Designing a minibinder against a Nonomuraea phospholipase

The target is a phospholipase from Nonomuraea, or possibly one domain of it.

Target sequence: MVGSSLAALALITAFPAPAVTLQQKLTALSALTQPTARSAAAWRAAWQDRSSWAPYAFDWSTDLCSGSPDKPLGFDFSLPCVRHDFGYRNYKAMGRLPAHRERVDQAFLFDLGRVCAAYAEIRKTACDRLARSYYQAVRRLGAVY

The starting binder has 74 residues: MSEEEKSLITGFKIKPNGEVEVYEKEEGDPETFEKLVKEDEDGSIYIILLAESEEEAEALIKFVKEYAKEEKNQ

Computed backbone of the complex, before any changes:
Amino acid sequence: MVGSSLAALALITAFPAPAVTLQQKLTALSALTQPTARSAAAWRAAWQDRSSWAPYAFDWSTDLCSGSPDKPLGFDFSLPCVRHDFGYRNYKAMGRLPAHRERVDQAFLFDLGRVCAAYAEIRKTACDRLARSYYQAVRRLGAVY
Amino acid sequence: MSEEEKSLITGFKIKPNGEVEVYEKEEGDPETFEKLVKEDEDGSIYIILLAESEEEAEALIKFVKEYAKEEKNQ
């Protein structure tokens, strides 16, 4: 039974890998926008190697923290803002932002908390309270999007 | 189990020249400061800190004032 001479007929024709599908793009976008250290690290690696992600056609543009300071009170919130822009702009471009906005905002708060973890005492407290205000701002203003 | 927490709204106006005006407020709804989240015609930027006690609010105000003084000297 096994070992028929039709192995040549079972030859899988090689053809170009399919273009990145919508499902593949959504899966990657979700993995890059979670409120976890693993997701933040994966996003940062992708951000540093954007050319390898060209098949996904992500929008990597950013205006940092937009109308809010990028380094308020000396706390560098710029990279958290870049990742937040990435989530917002790509989900918006795909017409899916309302369904993912809350999680993307939670990832923003997570990232801000990681920045604040570098500080201690009153400086960490100030950072954490400021991070809460930035998070509340995107929760309130993001609905205008 | 936990003691009752208080929330104090502390607003800061950072002027383009680096000066900081502090708007200390008694315990209240964080949405009251929504009106302070904007840029004035002179380019001032507002920042809101939601302090969790009178003691924390006073410490935060001191921190922000000292930060602003150090920035102006640069």

The target's site combines a helical stretch, Ile122 to Arg140, with loop residues between Gly67 and Phe75. All structures and binding changes here are computed by a model, not measured. Each mutant is built on, and compared with, the best design so far, and every edit is in the binder.

Q: What verdict would you give Glu5Asp/Pro30Leu/Tyr67Trp for predicted binding?

A: Favourable; predicted binding goes up. Loop residue 30 goes from grazing target Arg140 to packing against it and Leu141. Helix residue 67 still covers target Leu73, but its backbone hydrogen-bond partner switches from target Gly74 to Leu73. Asp5, like Glu5, makes no steady contact. The larger nonpolar surfaces may help, though no edit is isolated. All three are carried forward.

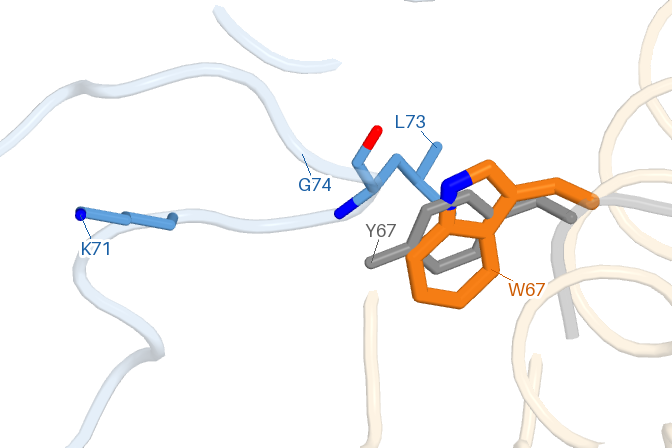
Tyr67Trp beside target Lys71, Leu73 and Gly74, with the old side chain gray, the new orange and target residues blue. The close-ups each come from a single predicted structure, whose polar contacts are dashed; the description keeps to bonds found in a majority of the models.

Q: Characterise the predicted binding outcome of Leu30Trp/Glu56Asp.

A: Impaired binding is predicted. Trp30 lies against target Gln136 instead of Arg140 and Leu141. In the helix, Asp56 keeps the salt bridge to target Arg129 but, being shorter, loses the packing on Thr125 and Arg129. Either edit could be responsible, and neither is kept.

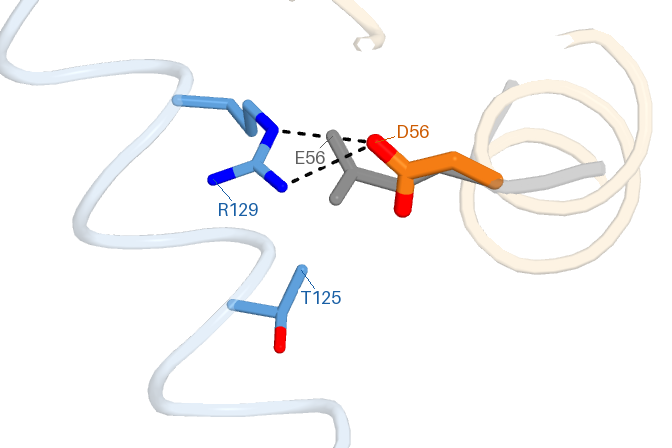
Glu56Asp with target Thr125 and Arg129.

Q: Is the binder predicted to bind better with Thr32Asp/Lys35Glu?

A: Yes, far better in the model. Neither loop position touches the target steadily before or after, but the pose shifts: binder Leu30 gains target Gln136, and binder Leu36 gains Ser133 and Gln136, while some other contacts lapse. Added negative charge may suit this arginine-rich site, though that is only an inference. Both edits join the best design so far.

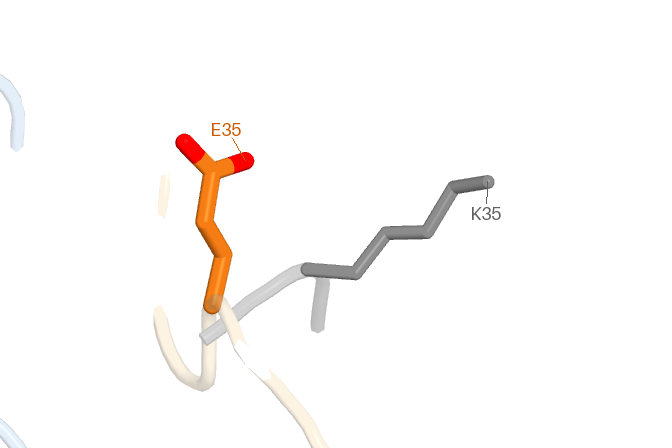
Lys35Glu, with the old binder laid onto the new pose and no target residue near enough to draw.

Q: What happens to predicted binding when the binder carries Glu39Asp/Ile45Pro/Glu56Asp?

A: It probably deteriorates sharply. Strand residues 39 and 45 both leave target Pro69, and the backbone hydrogen bond from 39 to target Gly67 disappears. Asp56 retains its salt bridge but loses target Thr125, and the pose shifts. Proline lacks a backbone NH and may disturb the strand. The mutant is dropped.

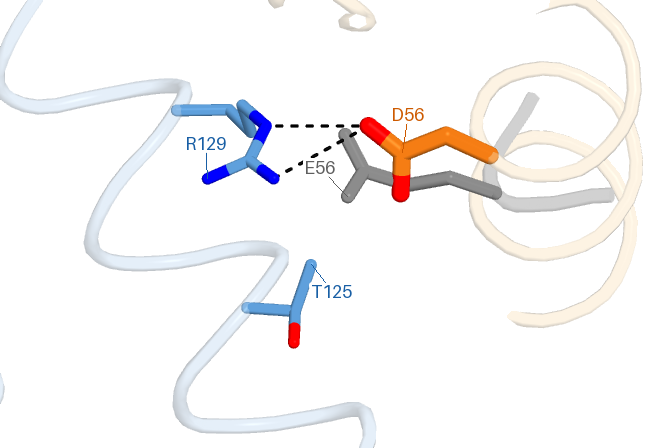
Glu56Asp near target Thr125 and Arg129.

Q: What verdict would you give Met1Val/Glu39Leu/Ile47Leu?

A: Neutral; predicted binding is flat, so nothing is kept. Residue 1 has no steady contact either way. Leu39 preserves the backbone bond to target Gly67 and the packing on Pro69, neither of which needs a charge. Strand residue 47 still meets target Leu73 and Leu130.

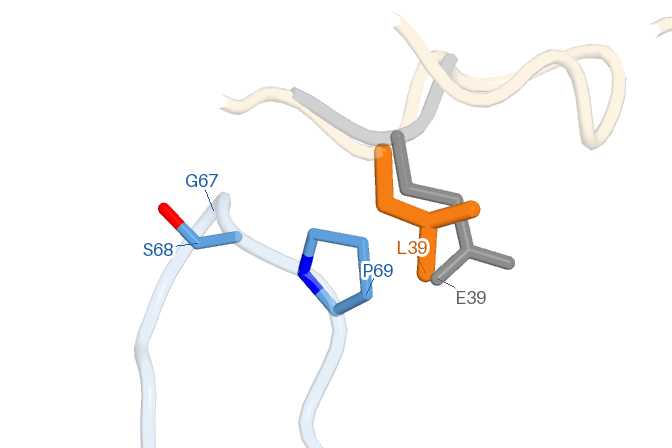
Glu39Leu with target Gly67, Ser68 and Pro69.

Q: Characterise the outcome of Phe33Tyr/Glu39Leu.

A: Essentially unchanged binding is predicted. Loop residue 33 goes from brushing target Arg140 to a backbone-mediated hydrogen bond with it, without evident benefit. Leu39 again matches the contacts of Glu39. Neither is adopted.

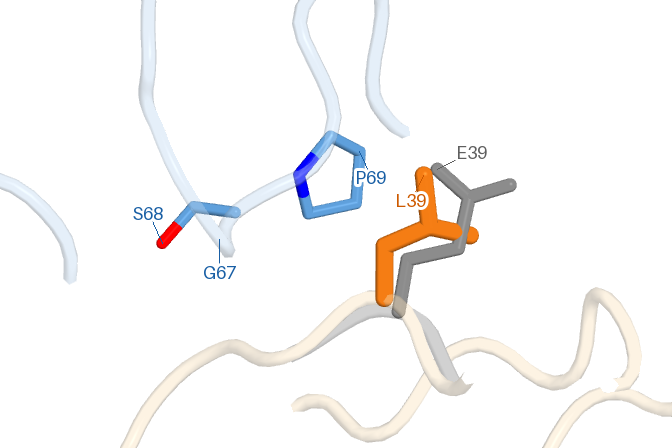
Glu39Leu beside target Gly67, Ser68 and Pro69.

Q: Does the binder bind better with Thr10Ile/Lys38Arg/Ile47Leu in the model?

A: No, it is predicted to bind about the same. Strand residue 10 still has no steady contact, and Arg38, like Lys38, only skims the target loop. Leu47 keeps target Leu73 and Leu130, suggesting that either isomer suits this greasy patch. The edits are set aside.

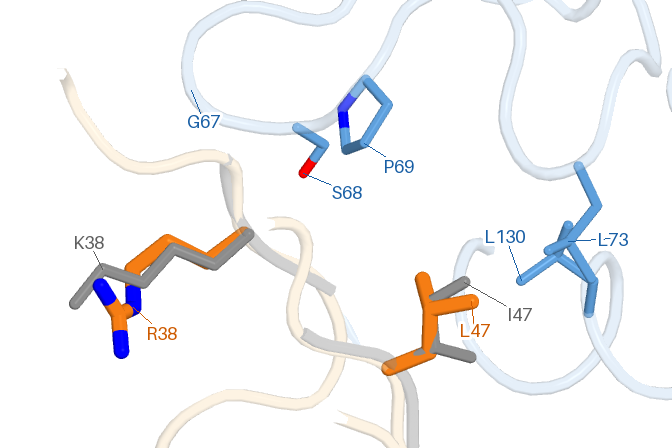
Ile47Leu and Lys38Arg with target Gly67, Ser68, Pro69, Leu73 and Leu130.

Q: What happens to modelled binding with Glu31Asp/Leu60Tyr?

A: It probably falls steeply. Loop residue 31 loses its backbone-mediated bond to target Arg140. Helix residue 60 adds target Ile122 to Thr125 and Ala126, but binder Leu30 and Leu36 both leave target Gln136. The bulky ring may nudge the binder out of place. Both edits are discarded.

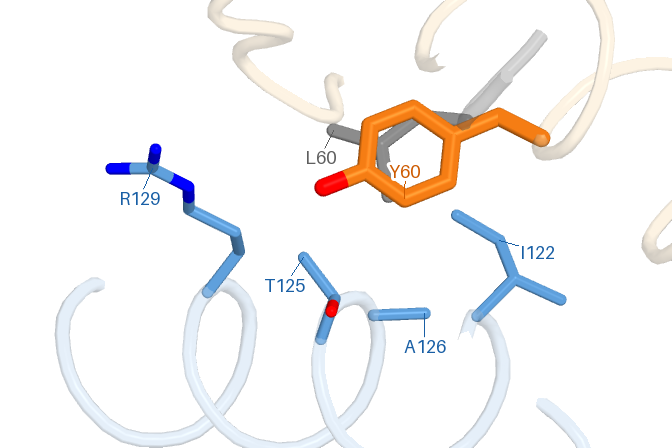
Leu60Tyr with target Ile122, Thr125, Ala126 and Arg129.

Q: What is your verdict on Glu41Pro/Ile45Val?

A: Neutral; computed binding is flat. Loop residue 41 has no steady contact in either form. Valine, branched and strand-friendly like isoleucine, still reaches target Pro69. The best design so far stands.

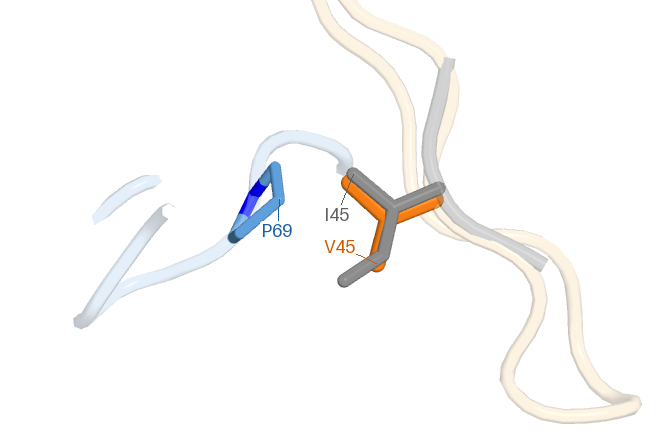
Ile45Val with target Pro69.

Q: Characterise the binding outcome of Val64Leu/Trp67Leu.

A: Severely impaired binding is predicted. Helix residue 64 now only grazes target Leu73. Leu67 still packs there but, lacking the indole NH, loses the hydrogen bond to its backbone. Binder Val37 and Glu39 also lose their bonds to the target loop, suggesting that the disturbance spreads. Neither edit is retained.

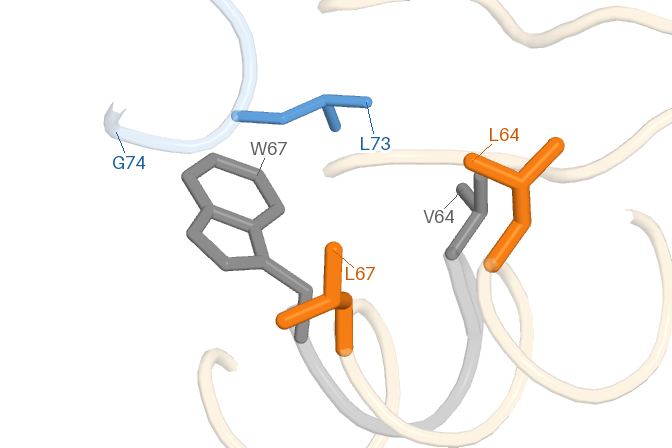
Trp67Leu and Val64Leu with target Leu73 and Gly74.

Q: Is binding expected to be better with Glu39Leu/Ile45Val?

A: No, about the same is expected. Both strand residues still pack on target Pro69, and the backbone bond to Gly67 survives. These conserved contacts fit the level result, and the pair is left out.

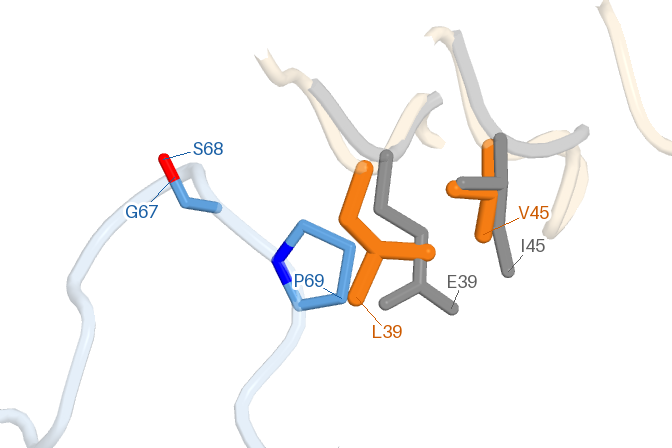
Glu39Leu and Ile45Val with target Gly67, Ser68 and Pro69.

Q: What happens to predicted binding with Leu36Ser/Val37Trp/Glu52Asn?

A: It probably deteriorates greatly. Small Ser36 keeps target Ser133 but loses Gln136. Strand residue 37 abandons target Ser68 and Tyr134 for Pro69, Pro72 and Leu130, perhaps because tryptophan cannot fit where valine sat. Uncharged Asn52, in a loop, forfeits a salt bridge to target Arg129. The blame cannot be divided, and all are dropped.

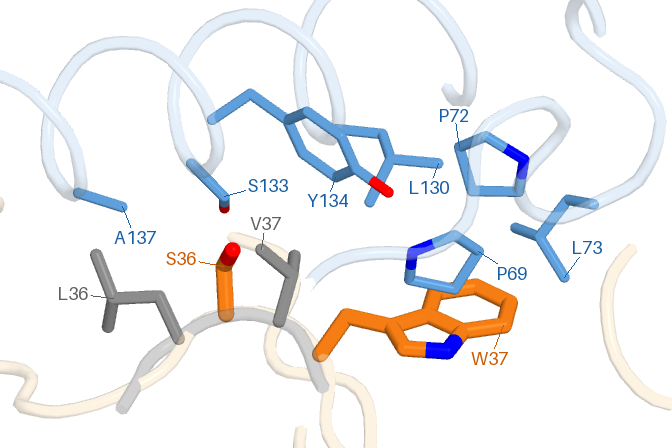
Val37Trp and Leu36Ser with target Pro69, Pro72, Leu130, Ser133 and Tyr134.

Q: What verdict would you give Glu31Ala/Leu60Phe/Phe63Ser?

A: Strongly unfavourable; predicted binding plunges. The model cannot place the binder reliably, so new contacts are unknown. Helix residue Phe63 had filled a patch of target Leu73, Phe75, Ile122, Arg123 and Ala126. Serine probably leaves that unfilled, though the other edits may contribute. The mutant is rejected.

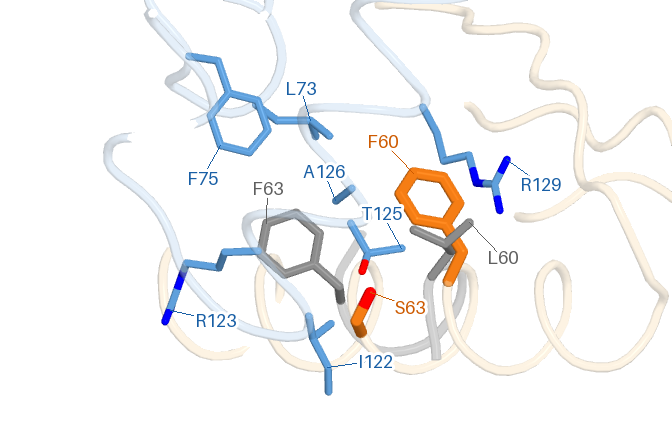
Leu60Phe and Phe63Ser with target Leu73, Phe75, Ile122, Arg123, Thr125 and Ala126.

Q: Characterise the outcome of Glu31Lys/Leu36Tyr/Val64Leu.

A: Greatly impaired binding is predicted. Lys31 loses the bond to target Arg140, whose charge may repel it. Tyr36 and Leu64 keep their predecessors' partners, yet binder Val37 and Glu39 lose their bonds to the target loop, as in the earlier mutant containing Leu64. None is carried forward.

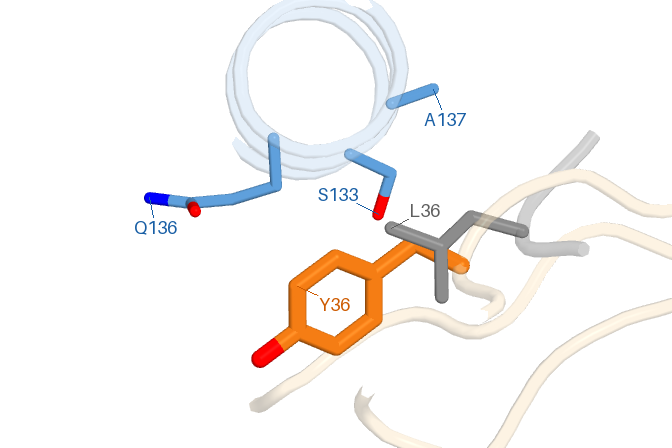
Leu36Tyr with target Ser133, Gln136 and Ala137.

Q: Does the binder bind better with Leu36His/Ile48Thr?

A: No, it is predicted to bind far worse. His36 keeps target Ser133 but trades Gln136 for Ala137, and binder Leu30 also leaves Gln136. Strand residue 48 keeps its backbone-mediated bond to Ser133. Both edits replace nonpolar side chains with polar ones, possibly loosening the packing. Both are dropped.

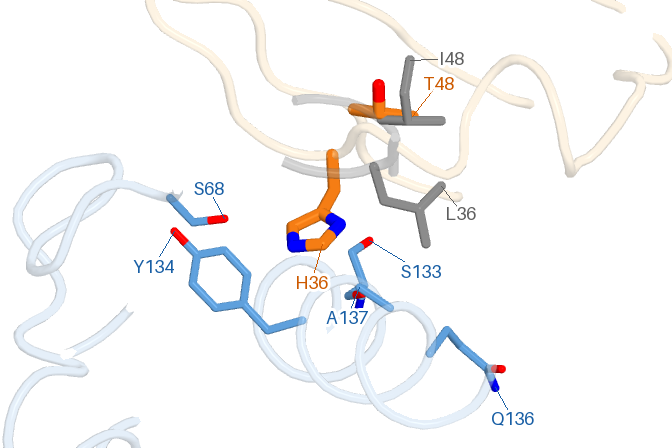
Leu36His and Ile48Thr with target Ser133, Gln136 and Ala137.

Q: What happens to computed binding with Glu56Tyr/Phe63Met?

A: It probably deteriorates badly, and no dependable pose emerges. Tyrosine cannot form the salt bridge to target Arg129, and flexible methionine may fill the patch around target Phe75 less well than a ring. Neither explanation is tested alone, and neither edit stays.

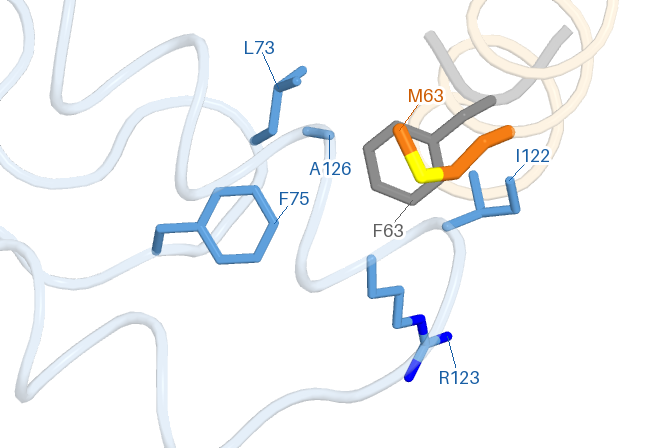
Phe63Met with target Leu73, Phe75, Ile122, Arg123 and Ala126.

Q: What is your verdict on Phe33Tyr/Glu39Lys/Asp40Phe?

A: Neutral; predicted binding is flat. Residue 33 still only brushes target Arg140, and strand residue 40 has no steady contact. Despite its reversed charge, Lys39 keeps the backbone bond to target Gly67 and packs along Gly67 to Pro69. Binder Val37 loses its bond to target Ser68 without apparent cost. Nothing is adopted.

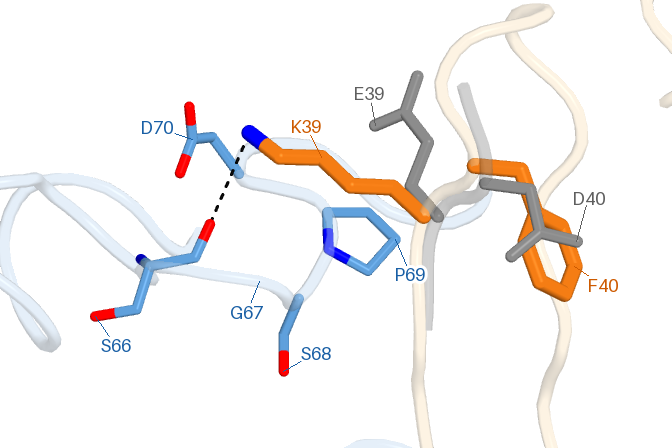
Glu39Lys and Asp40Phe with target Gly67, Ser68 and Pro69.

Q: Characterise the outcome of Glu31Asn/Phe63Tyr.

A: Roughly unchanged binding is predicted. Asn31 hydrogen-bonds to target Gln136 instead of Arg140, which binder Glu34 picks up. Tyr63 keeps target Ile122, Arg123 and Ala126 while losing Leu73 and Phe75, so a similar ring seems tolerable. These edits are not kept.

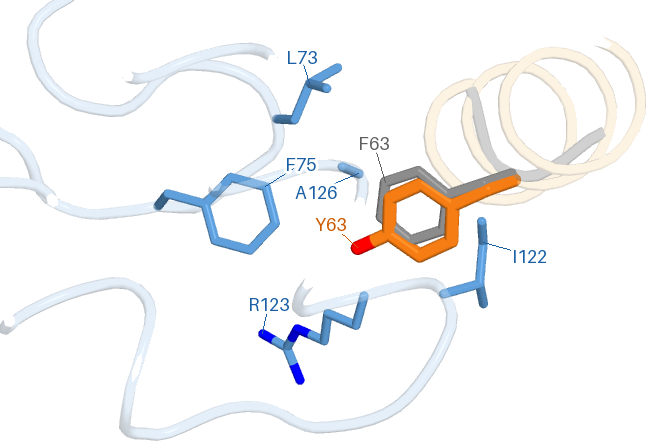
Phe63Tyr with target Leu73, Phe75, Ile122, Arg123 and Ala126.

The best design overall carries Glu5Asp/Pro30Leu/Thr32Asp/Lys35Glu/Tyr67Trp and is predicted to bind far better than the start, with a confidently modelled interface.

Final sequence: MSEEDKSLITGFKIKPNGEVEVYEKEEGDLEDFEELVKEDEDGSIYIILLAESEEEAEALIKFVKEWAKEEKNQ

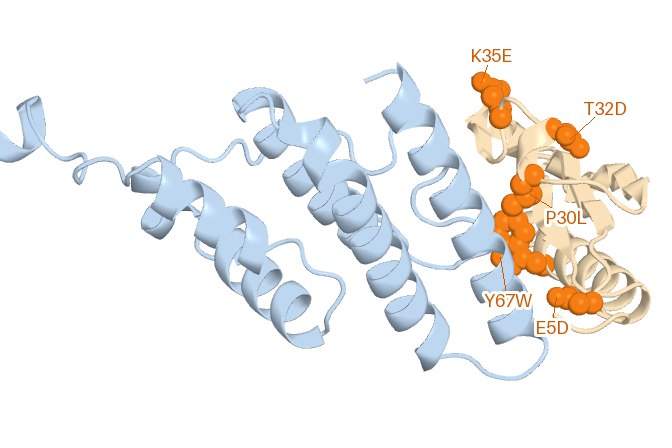
The final complex, with the target pale blue, the binder pale orange and side chains that differ from the start as orange spheres.

Since every edit came with others, the advice for any single position is inferred. On the binder's helix, the predictions favour an aromatic ring at 63 against target Ile122 and Ala126, leucine at 60, and Val64 and Trp67 over target Leu73. They favour glutamates at binder 52 and 56 facing target Arg129, leucines at 30 and 36 against target Gln136, and acidic residues at 32 and 35.

In the binder's strands, they favour valine at 37 and aliphatic side chains at 45 and 47, against target Pro69 and Leu130 respectively. Position 39 bonds through its backbone and accepts glutamate, leucine or lysine, though aspartate appears in a large predicted loss. The predictions argue against proline at 45, extra bulk at 37, 60 or 64, polar residues at 36, and giving up the ring at 63 or the glutamate at 56.